User: What surface of the flagellar FliJ protein from Palleronia does this minibinder cover?

Target: MNHKQLEDLADIAGVISDRELSKVRVIMAEMARLRSEIAEIQDQRAARQADAALDLARVSGAEMAWMAATEERLRVLQSQHARLRAGHEQVLDVARKAFGRADVARRLAEGAGKRR

Starting binder: MFDKEEKKSLLNIARVGSEMDDIDPDEIIELIFDLANFIVNAKKKSKSKKEKKKLAKKFEKKIKKKFKKSPNAESYKILTELVIKAIKKILFK

This is the structural model for those sequences.
Amino acid sequence: MNHKQLEDLADIAGVISDRELSKVRVIMAEMARLRSEIAEIQDQRAARQADAALDLARVSGAEMAWMAATEERLRVLQSQHARLRAGHEQVLDVARKAFGRADVARRLAEGAGKRR
Amino acid sequence: MFDKEEKKSLLNIARVGSEMDDIDPDEIIELIFDLANFIVNAKKKSKSKKEKKKLAKKFEKKIKKKFKKSPNAESYKILTELVIKAIKKILFK
Repeated sequence: MNHKQLEDLADIAGVISDRELSKVRVIMAEMARLRSEIAEIQDQRAARQADAALDLARVSGAEMAWMAATEERLRVLQSQHARLRAGHEQVLDVARKAFGRADVARRLAEGAGKRR
Repeated sequence: MFDKEEKKSLLNIARVGSEMDDIDPDEIIELIFDLANFIVNAKKKSKSKKEKKKLAKKFEKKIKKKFKKSPNAESYKILTELVIKAIKKILFK
């Protein structure tokens, strides 16, 4: 296989590698959004829990329902984040392998050009 | 460089394969390299039409063997069909 054919293959391997890197970036962005939403809800819960502790006469059925719904929402979001984190590790491993193969192909193409 | 039809076929297989979430992209890159090496070997000036057919059958058998070993039979069937179609376009048209 000559230098120009190796360049063609390196370009094609790069397309595959770039697609995998794009998946990593999408997952990272979604994880960041979930972390922000979780943190915001935790702050709201802490503020309302502190207020309830200062004035127990104000705790109502609506307040109890809100607390229960909030705990459930946090459970759901934390589960979604854990699934994305597991998926992120898998996609990152795949992207590293694809990038490594594309990089090897690029180096072989460069070496073939120099040896000419 | 690979000619226009060869590049088109290799790129199509790469794009279709990379859209398959159930196949390791490393396997797609390996498939692309294997097919490219096969094309270079089969297109050598010293290869007769009969020799090209033998090489193509052997390569197709190799790819189908990979298909049988994988749990993602539908995805590998699609890729195998693309590879066979590419071989026909490149060598036997």

Model: It covers helical stretches near both ends of the target. Target residues Leu9, Ile12, Ala13, Ile16, Val94, Ala98 and Ala105 offer a hydrophobic surface, accompanied by the charged Asp8, Arg19, Lys23 and Arg101. All structures and outcomes here are computed predictions, untested by experiment.

User: Are the binder mutations p.Met1Ile and p.Glu30Gln together expected to increase affinity?

Model: No; a large decrease is expected. In the starting binder, Met1 rests against target Lys4 and Glu30 grazes target Arg101, but the variant has no reliable placement. Either mutation could be responsible.

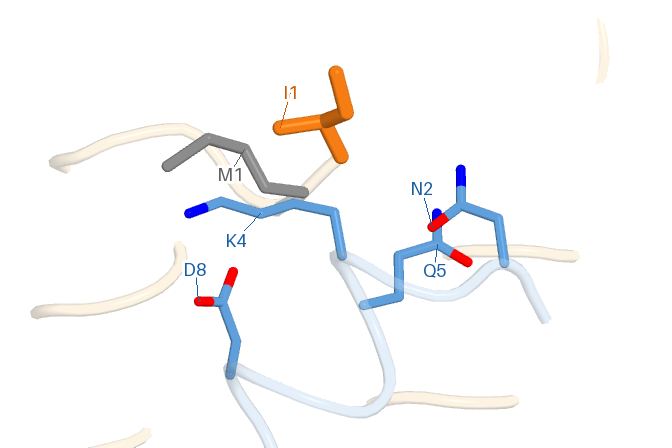
The p.Met1Ile site is shown with the old side chain gray, the new one orange, and target Asn2, Lys4, Gln5 and Asp8 blue. Each close-up shows one of several predicted models, with close polar atoms joined by dashes; the text follows the consensus of the predictions, so the two can differ.

User: Could p.Ala36Ile cost the binder some of its grip?

Model: Yes, the predicted grip loosens sharply. Ala36, in binder helix 2, sits against target Leu9, and with isoleucine no convincing complex emerges. The branched side chain probably needs more room than is available.

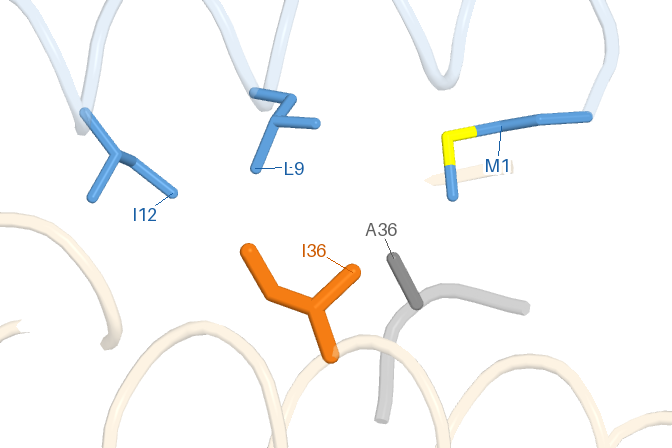
The p.Ala36Ile site appears with target Met1, Leu9 and Ile12.

User: Classify the variant with p.Asp21Ala and p.Ile28Asn as affinity-enhancing, affinity-reducing or neutral.

Model: Neutral, as modelled. Binder loop residue 21 loses its salt bridge to target Lys23, while Asn28 meets target Ile16 as isoleucine does. Neither original side chain seems essential, and the starting design remains the incumbent.

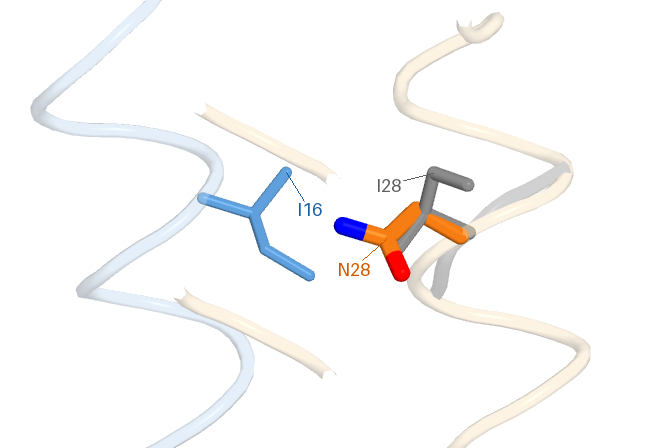
The p.Ile28Asn site appears beside target Ile16.

User: Does p.Glu30Asp weaken or strengthen the association?

Model: It is predicted to strengthen it, and this variant becomes the incumbent. In binder helix 2, Glu30 only brushes target Arg101, whereas Asp30 forms a salt bridge with it, replacing the one from binder Asp26. The shorter side chain may position its charge better.

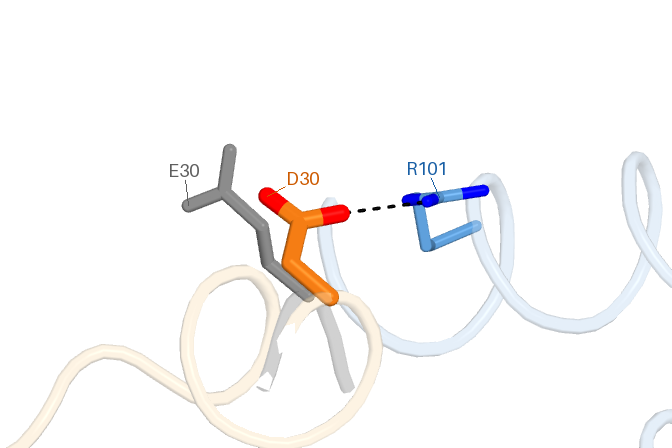
The p.Glu30Asp site appears beside target Arg101.

User: True or false: p.Pro25Glu would boost affinity.

Model: False; predicted affinity falls steeply. Pro25, in binder helix 2, nestles against target Glu20, Val94 and Ala98, and the variant cannot be placed with confidence. Losing the compact, rigid ring may spoil that fit, and glutamate could also repel target Glu20.

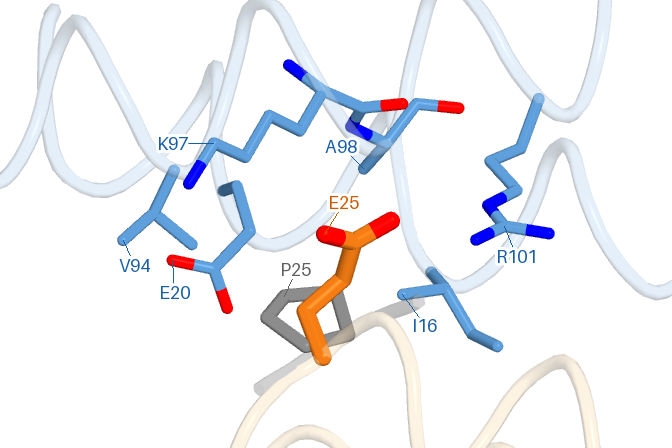
The p.Pro25Glu site is shown among target residues including Glu20, Val94 and Ala98.

User: How should the variant with p.Met1Leu and p.Asn37Gln rank against the incumbent?

Model: Below it in predicted binding. Binder residue 1 still touches target Lys4, and binder residue 37 still touches target Met1, so the contacts do not explain the decline.

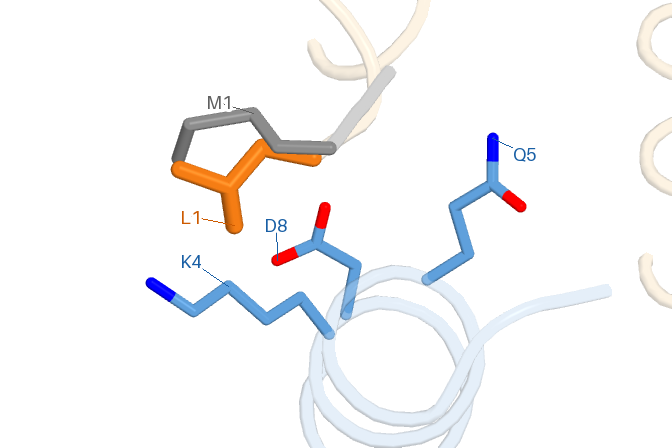
The p.Met1Leu site appears with target Lys4, Gln5 and Asp8.

User: Is p.Ala14Met expected to increase affinity?

Model: No; a large drop is expected. Ala14, in binder helix 1, lies against target Ile16, and methionine leaves the binding arrangement uncertain. Its length probably crowds the target helix.

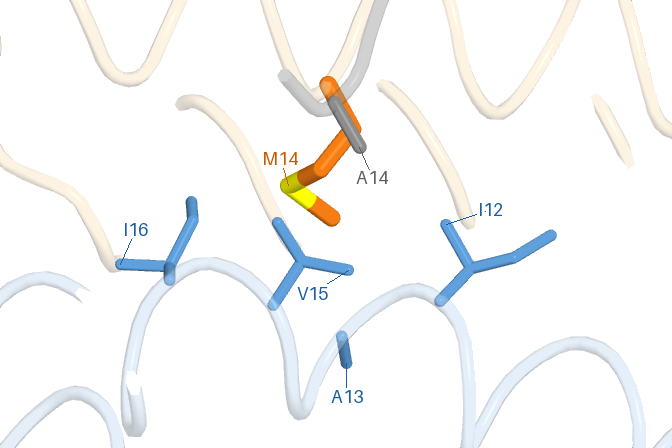
The p.Ala14Met site appears with target Ile12, Ala13, Val15 and Ile16.

User: Could p.Ala14Leu with p.Asp30Glu cost some grip?

Model: Yes, the modelled grip loosens greatly. The incumbent's Ala14 meets target Ile16 and its Asp30 pairs with target Arg101, but the variant finds no dependable position. Since the starting binder docks with Glu30, leucine's bulk is the likelier cause, though it is not isolated.

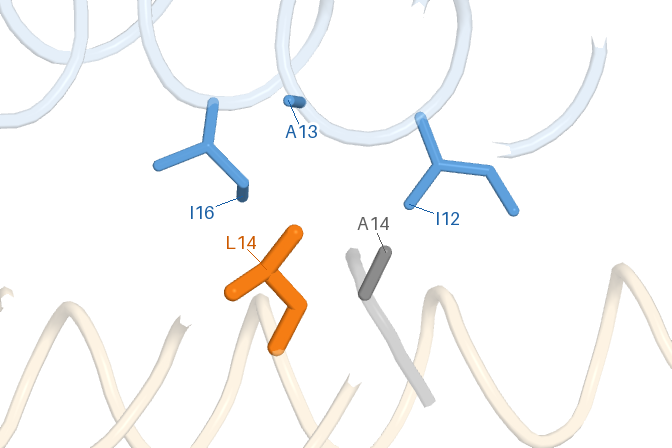
The p.Ala14Leu site appears with target Ile12, Ala13 and Ile16.

User: Classify the effect on affinity of p.Arg15Gln with p.Ala36Met.

Model: Strongly affinity-reducing, by prediction. Binder Arg15 lies against the like-charged target Arg19, and binder Ala36 against target Leu9; after mutation, no trustworthy complex forms. Crowding at position 36 would match the isoleucine result, although glutamine may contribute.

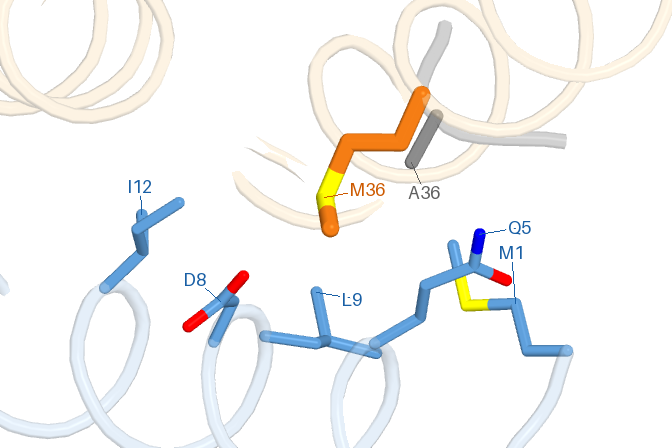
The p.Ala36Met site is shown among target residues including Met1, Leu9 and Ile12.

User: Does p.Leu11Gly weaken or strengthen the association?

Model: It is predicted to do neither, so the incumbent stays. Leu11, in binder helix 1, skims target Ile12 and Val15, while glycine skims only Ile12. Binder Lys7 loses its salt bridge to target Asp8, and binder Leu10 its contact with target Ile12, suggesting that these are dispensable.

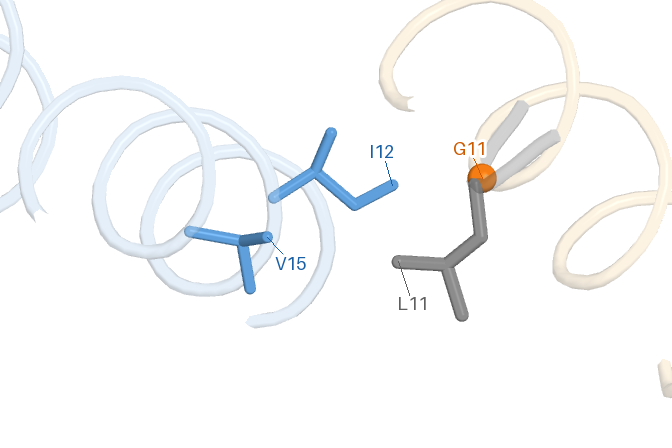
The p.Leu11Gly site appears with target Ile12 and Val15.

User: True or false: p.Arg15Ile would boost affinity.

Model: False; computed affinity stays about level, and the mutation is not kept. Isoleucine removes a positive charge from binder helix 1 near target Arg19, but only grazes that residue and target Val15. Reduced packing and loss of binder Lys7's salt bridge may offset any relief from repulsion.

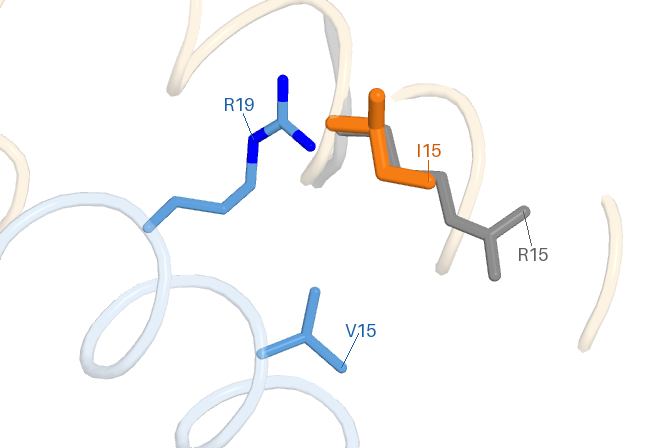
The p.Arg15Ile site appears with target Val15 and Arg19.

User: How should the p.Phe2Tyr variant rank against the incumbent?

Model: Far below it in predicted binding. In the binder's opening loop, tyrosine keeps phenylalanine's contacts with target Gln5, Asp8 and Leu9, including the backbone hydrogen bond to Asp8, and loses only target Met1. That hardly explains so large a fall, though the added hydroxyl may be costly to bury.

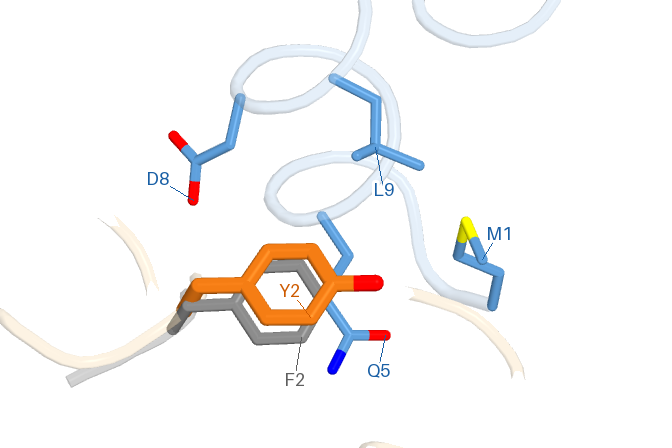
The p.Phe2Tyr site appears with target Met1, Gln5, Asp8 and Leu9.

User: Are p.Met1Ser and p.Asp26Asn together expected to increase affinity?

Model: Yes, an increase is expected, and both are carried forward. Binder Ser1 keeps the contact with target Lys4. In binder helix 2, Asp26 scarcely reaches target Lys97, Ala98 and Arg101, whereas Asn26 settles against them and hydrogen-bonds to the backbone of target Val94 and Ala98. Binder Phe33 shifts from target Ala105 to Ala13, and binder Asp21 loses its salt bridge.

Unlike aspartate, asparagine can donate hydrogen bonds to backbone carbonyls, which plausibly helps, although serine's share is unresolved.

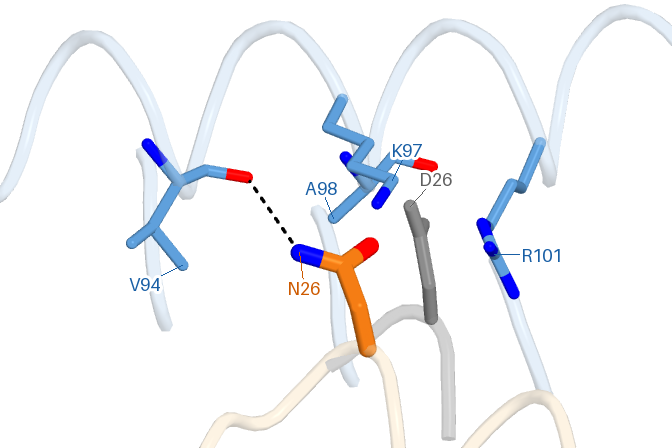
The p.Asp26Asn site appears with target Val94, Lys97, Ala98 and Arg101.

User: Could p.Ser18Thr with p.Ile29Met cost some grip?

Model: No, the predicted grip stays much as before, and the incumbent stands. Binder Thr18 keeps serine's backbone hydrogen bond to target Arg19 and adds packing against target Ile16 and Arg19. Binder Met29 retains target Ile16, Ala98 and Arg101 and adds Ala13, while binder Ile28 leaves target Ile16. These changes may roughly cancel.

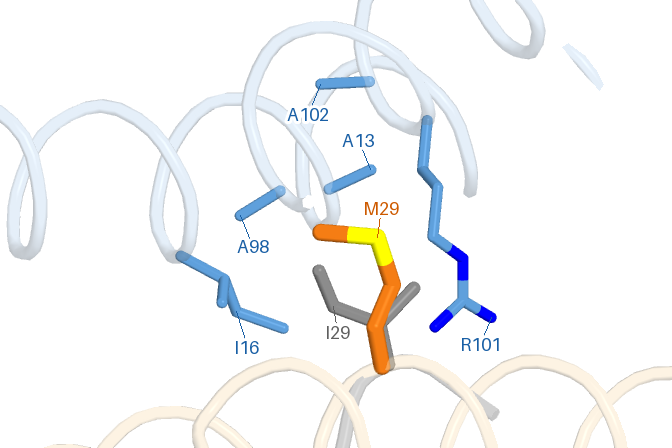
The p.Ile29Met site is shown among target residues including Ala13, Ile16, Ala98 and Arg101.

User: Classify the effect on affinity of p.Leu11Lys with p.Ser18Thr.

Model: Affinity-enhancing, as modelled, making this the incumbent. Binder Lys11 lies against target Ile12, as Leu11 does by this stage, presumably using its hydrocarbon stem. Thr18, also in binder helix 1, trades the backbone hydrogen bond for packing against target Ile16 and Arg19, perhaps through its extra methyl group.

Elsewhere, binder Asn26 gains a hydrogen bond to target Arg101, and binder Phe33 and Asn37 regain target Ala105 and Met1, respectively, while binder Leu10, Ala14 and Ile28 lose contacts. The interface seems to resettle, and neither mutation can take sole credit.

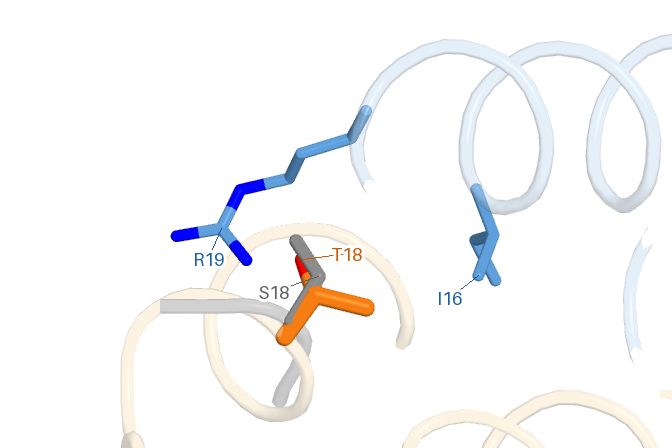
The p.Ser18Thr site appears with target Ile16 and Arg19.

User: Does p.Arg15Ile weaken or strengthen the association in this incumbent?

Model: It is predicted to weaken it. Neither side chain touches the target steadily, yet binder Asn26 loses its hydrogen bond and packing with target Arg101, and binder Asn37 loses target Met1. The effect looks indirect, and shows how a previously neutral mutation can depend on its background.

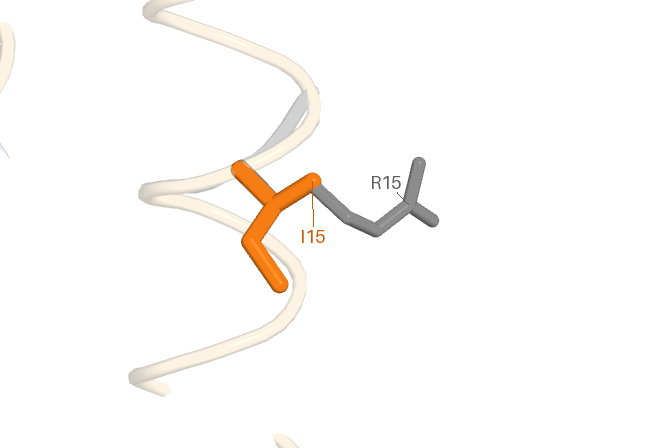
The p.Arg15Ile site is shown with no target residue near enough to draw.

User: True or false: p.Pro25Arg with p.Asp30Glu would boost affinity.

Model: False; expected affinity drops sharply. The incumbent's Pro25 fits against target Glu20 and Val94, and its Asp30 pairs with target Arg101, but the variant has no credible docking. Variants with either charge at position 25 fare badly, hinting that proline's shape matters, though Glu30 may share the blame here.

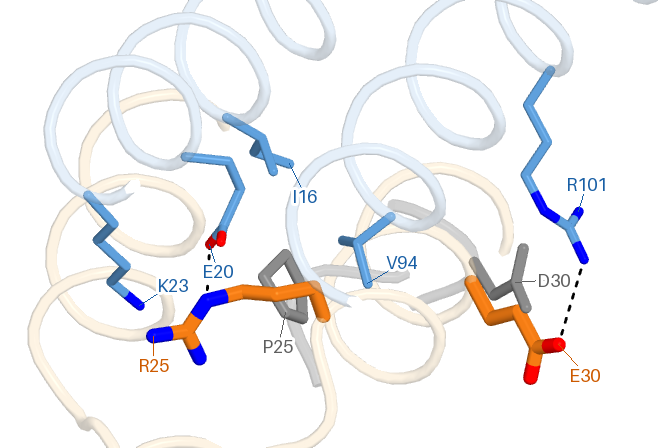
The p.Pro25Arg and p.Asp30Glu sites appear with target Ile16, Glu20, Lys23, Val94 and Arg101.

User: How should the p.Phe67Tyr variant rank against the incumbent?

Model: About level in predicted binding, so it is not kept. In binder helix 3, neither ring makes lasting contact with the target, which probably explains the indifference.

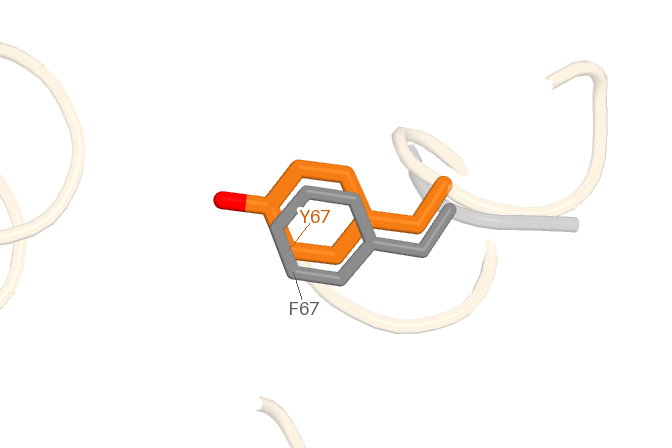
The p.Phe67Tyr site is shown with no target residue within drawing range.

User: Are p.Glu19Asp and p.Ala36Gly together expected to increase affinity?

Model: No; essentially no change is expected, and the incumbent stays. Binder Asp19 forms a salt bridge with target Arg19, which glutamate merely brushes, while binder Gly36 exchanges alanine's packing for faint contact with target Leu9 and Met1. Binder Leu10 and Ile29 gain target Leu9 and Ala13, respectively. The gains may balance the lost methyl group.

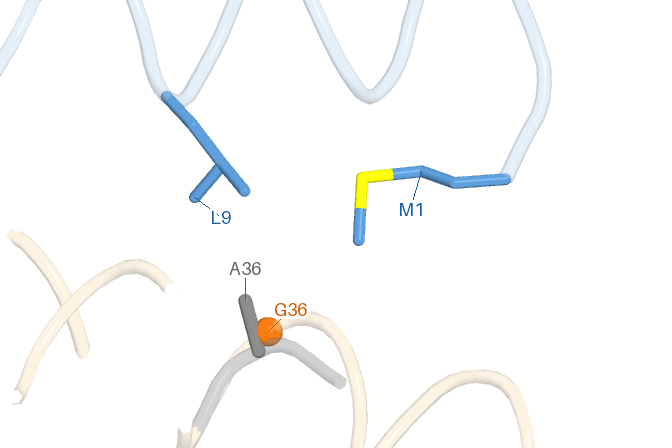
The p.Ala36Gly site appears with target Met1 and Leu9.

User: Which design comes out best overall?

Model: The one carrying p.Met1Ser, p.Leu11Lys, p.Ser18Thr, p.Asp26Asn and p.Glu30Asp. Its predicted binding is far better than the starting design's, and its interface is modelled with confidence.

Final binder: SFDKEEKKSLKNIARVGTEMDDIDPNEIIDLIFDLANFIVNAKKKSKSKKEKKKLAKKFEKKIKKKFKKSPNAESYKILTELVIKAIKKILFK

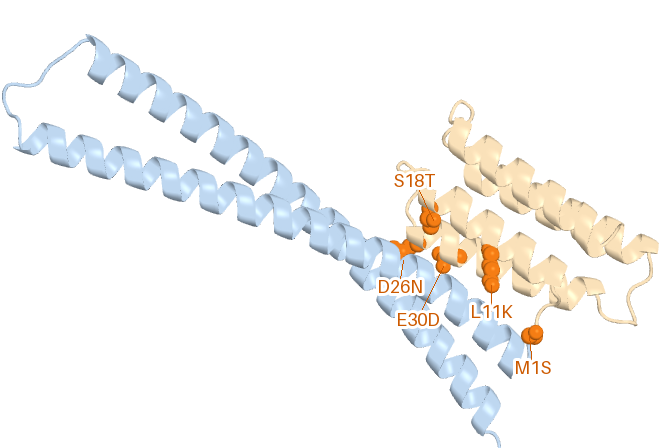
The whole final complex shows the target in pale blue, the binder in pale orange, and side chains that differ from the start as orange spheres.

User: What does this target want from a binder?

Model: The predictions favor hydrophobic cover for target Leu9, Ile12, Ile16 and Ala98, supplied by binder Phe2, Ile29, Ile32 and Phe33, with the compact binder Pro25 against target Val94. Around target Arg101, they favor short polar side chains: binder Asp30 for a salt bridge, the only gain isolated by a single mutation, and Asn26, introduced alongside Ser1, for hydrogen bonds that also reach the target backbone. Binder Lys11 and Thr18 are favored as a pair along target Ile12, Ile16 and Arg19.

They argue against bulky side chains at binder positions 14 and 36, charged replacements for Pro25, tyrosine at position 2 and, in the final background, isoleucine at position 15.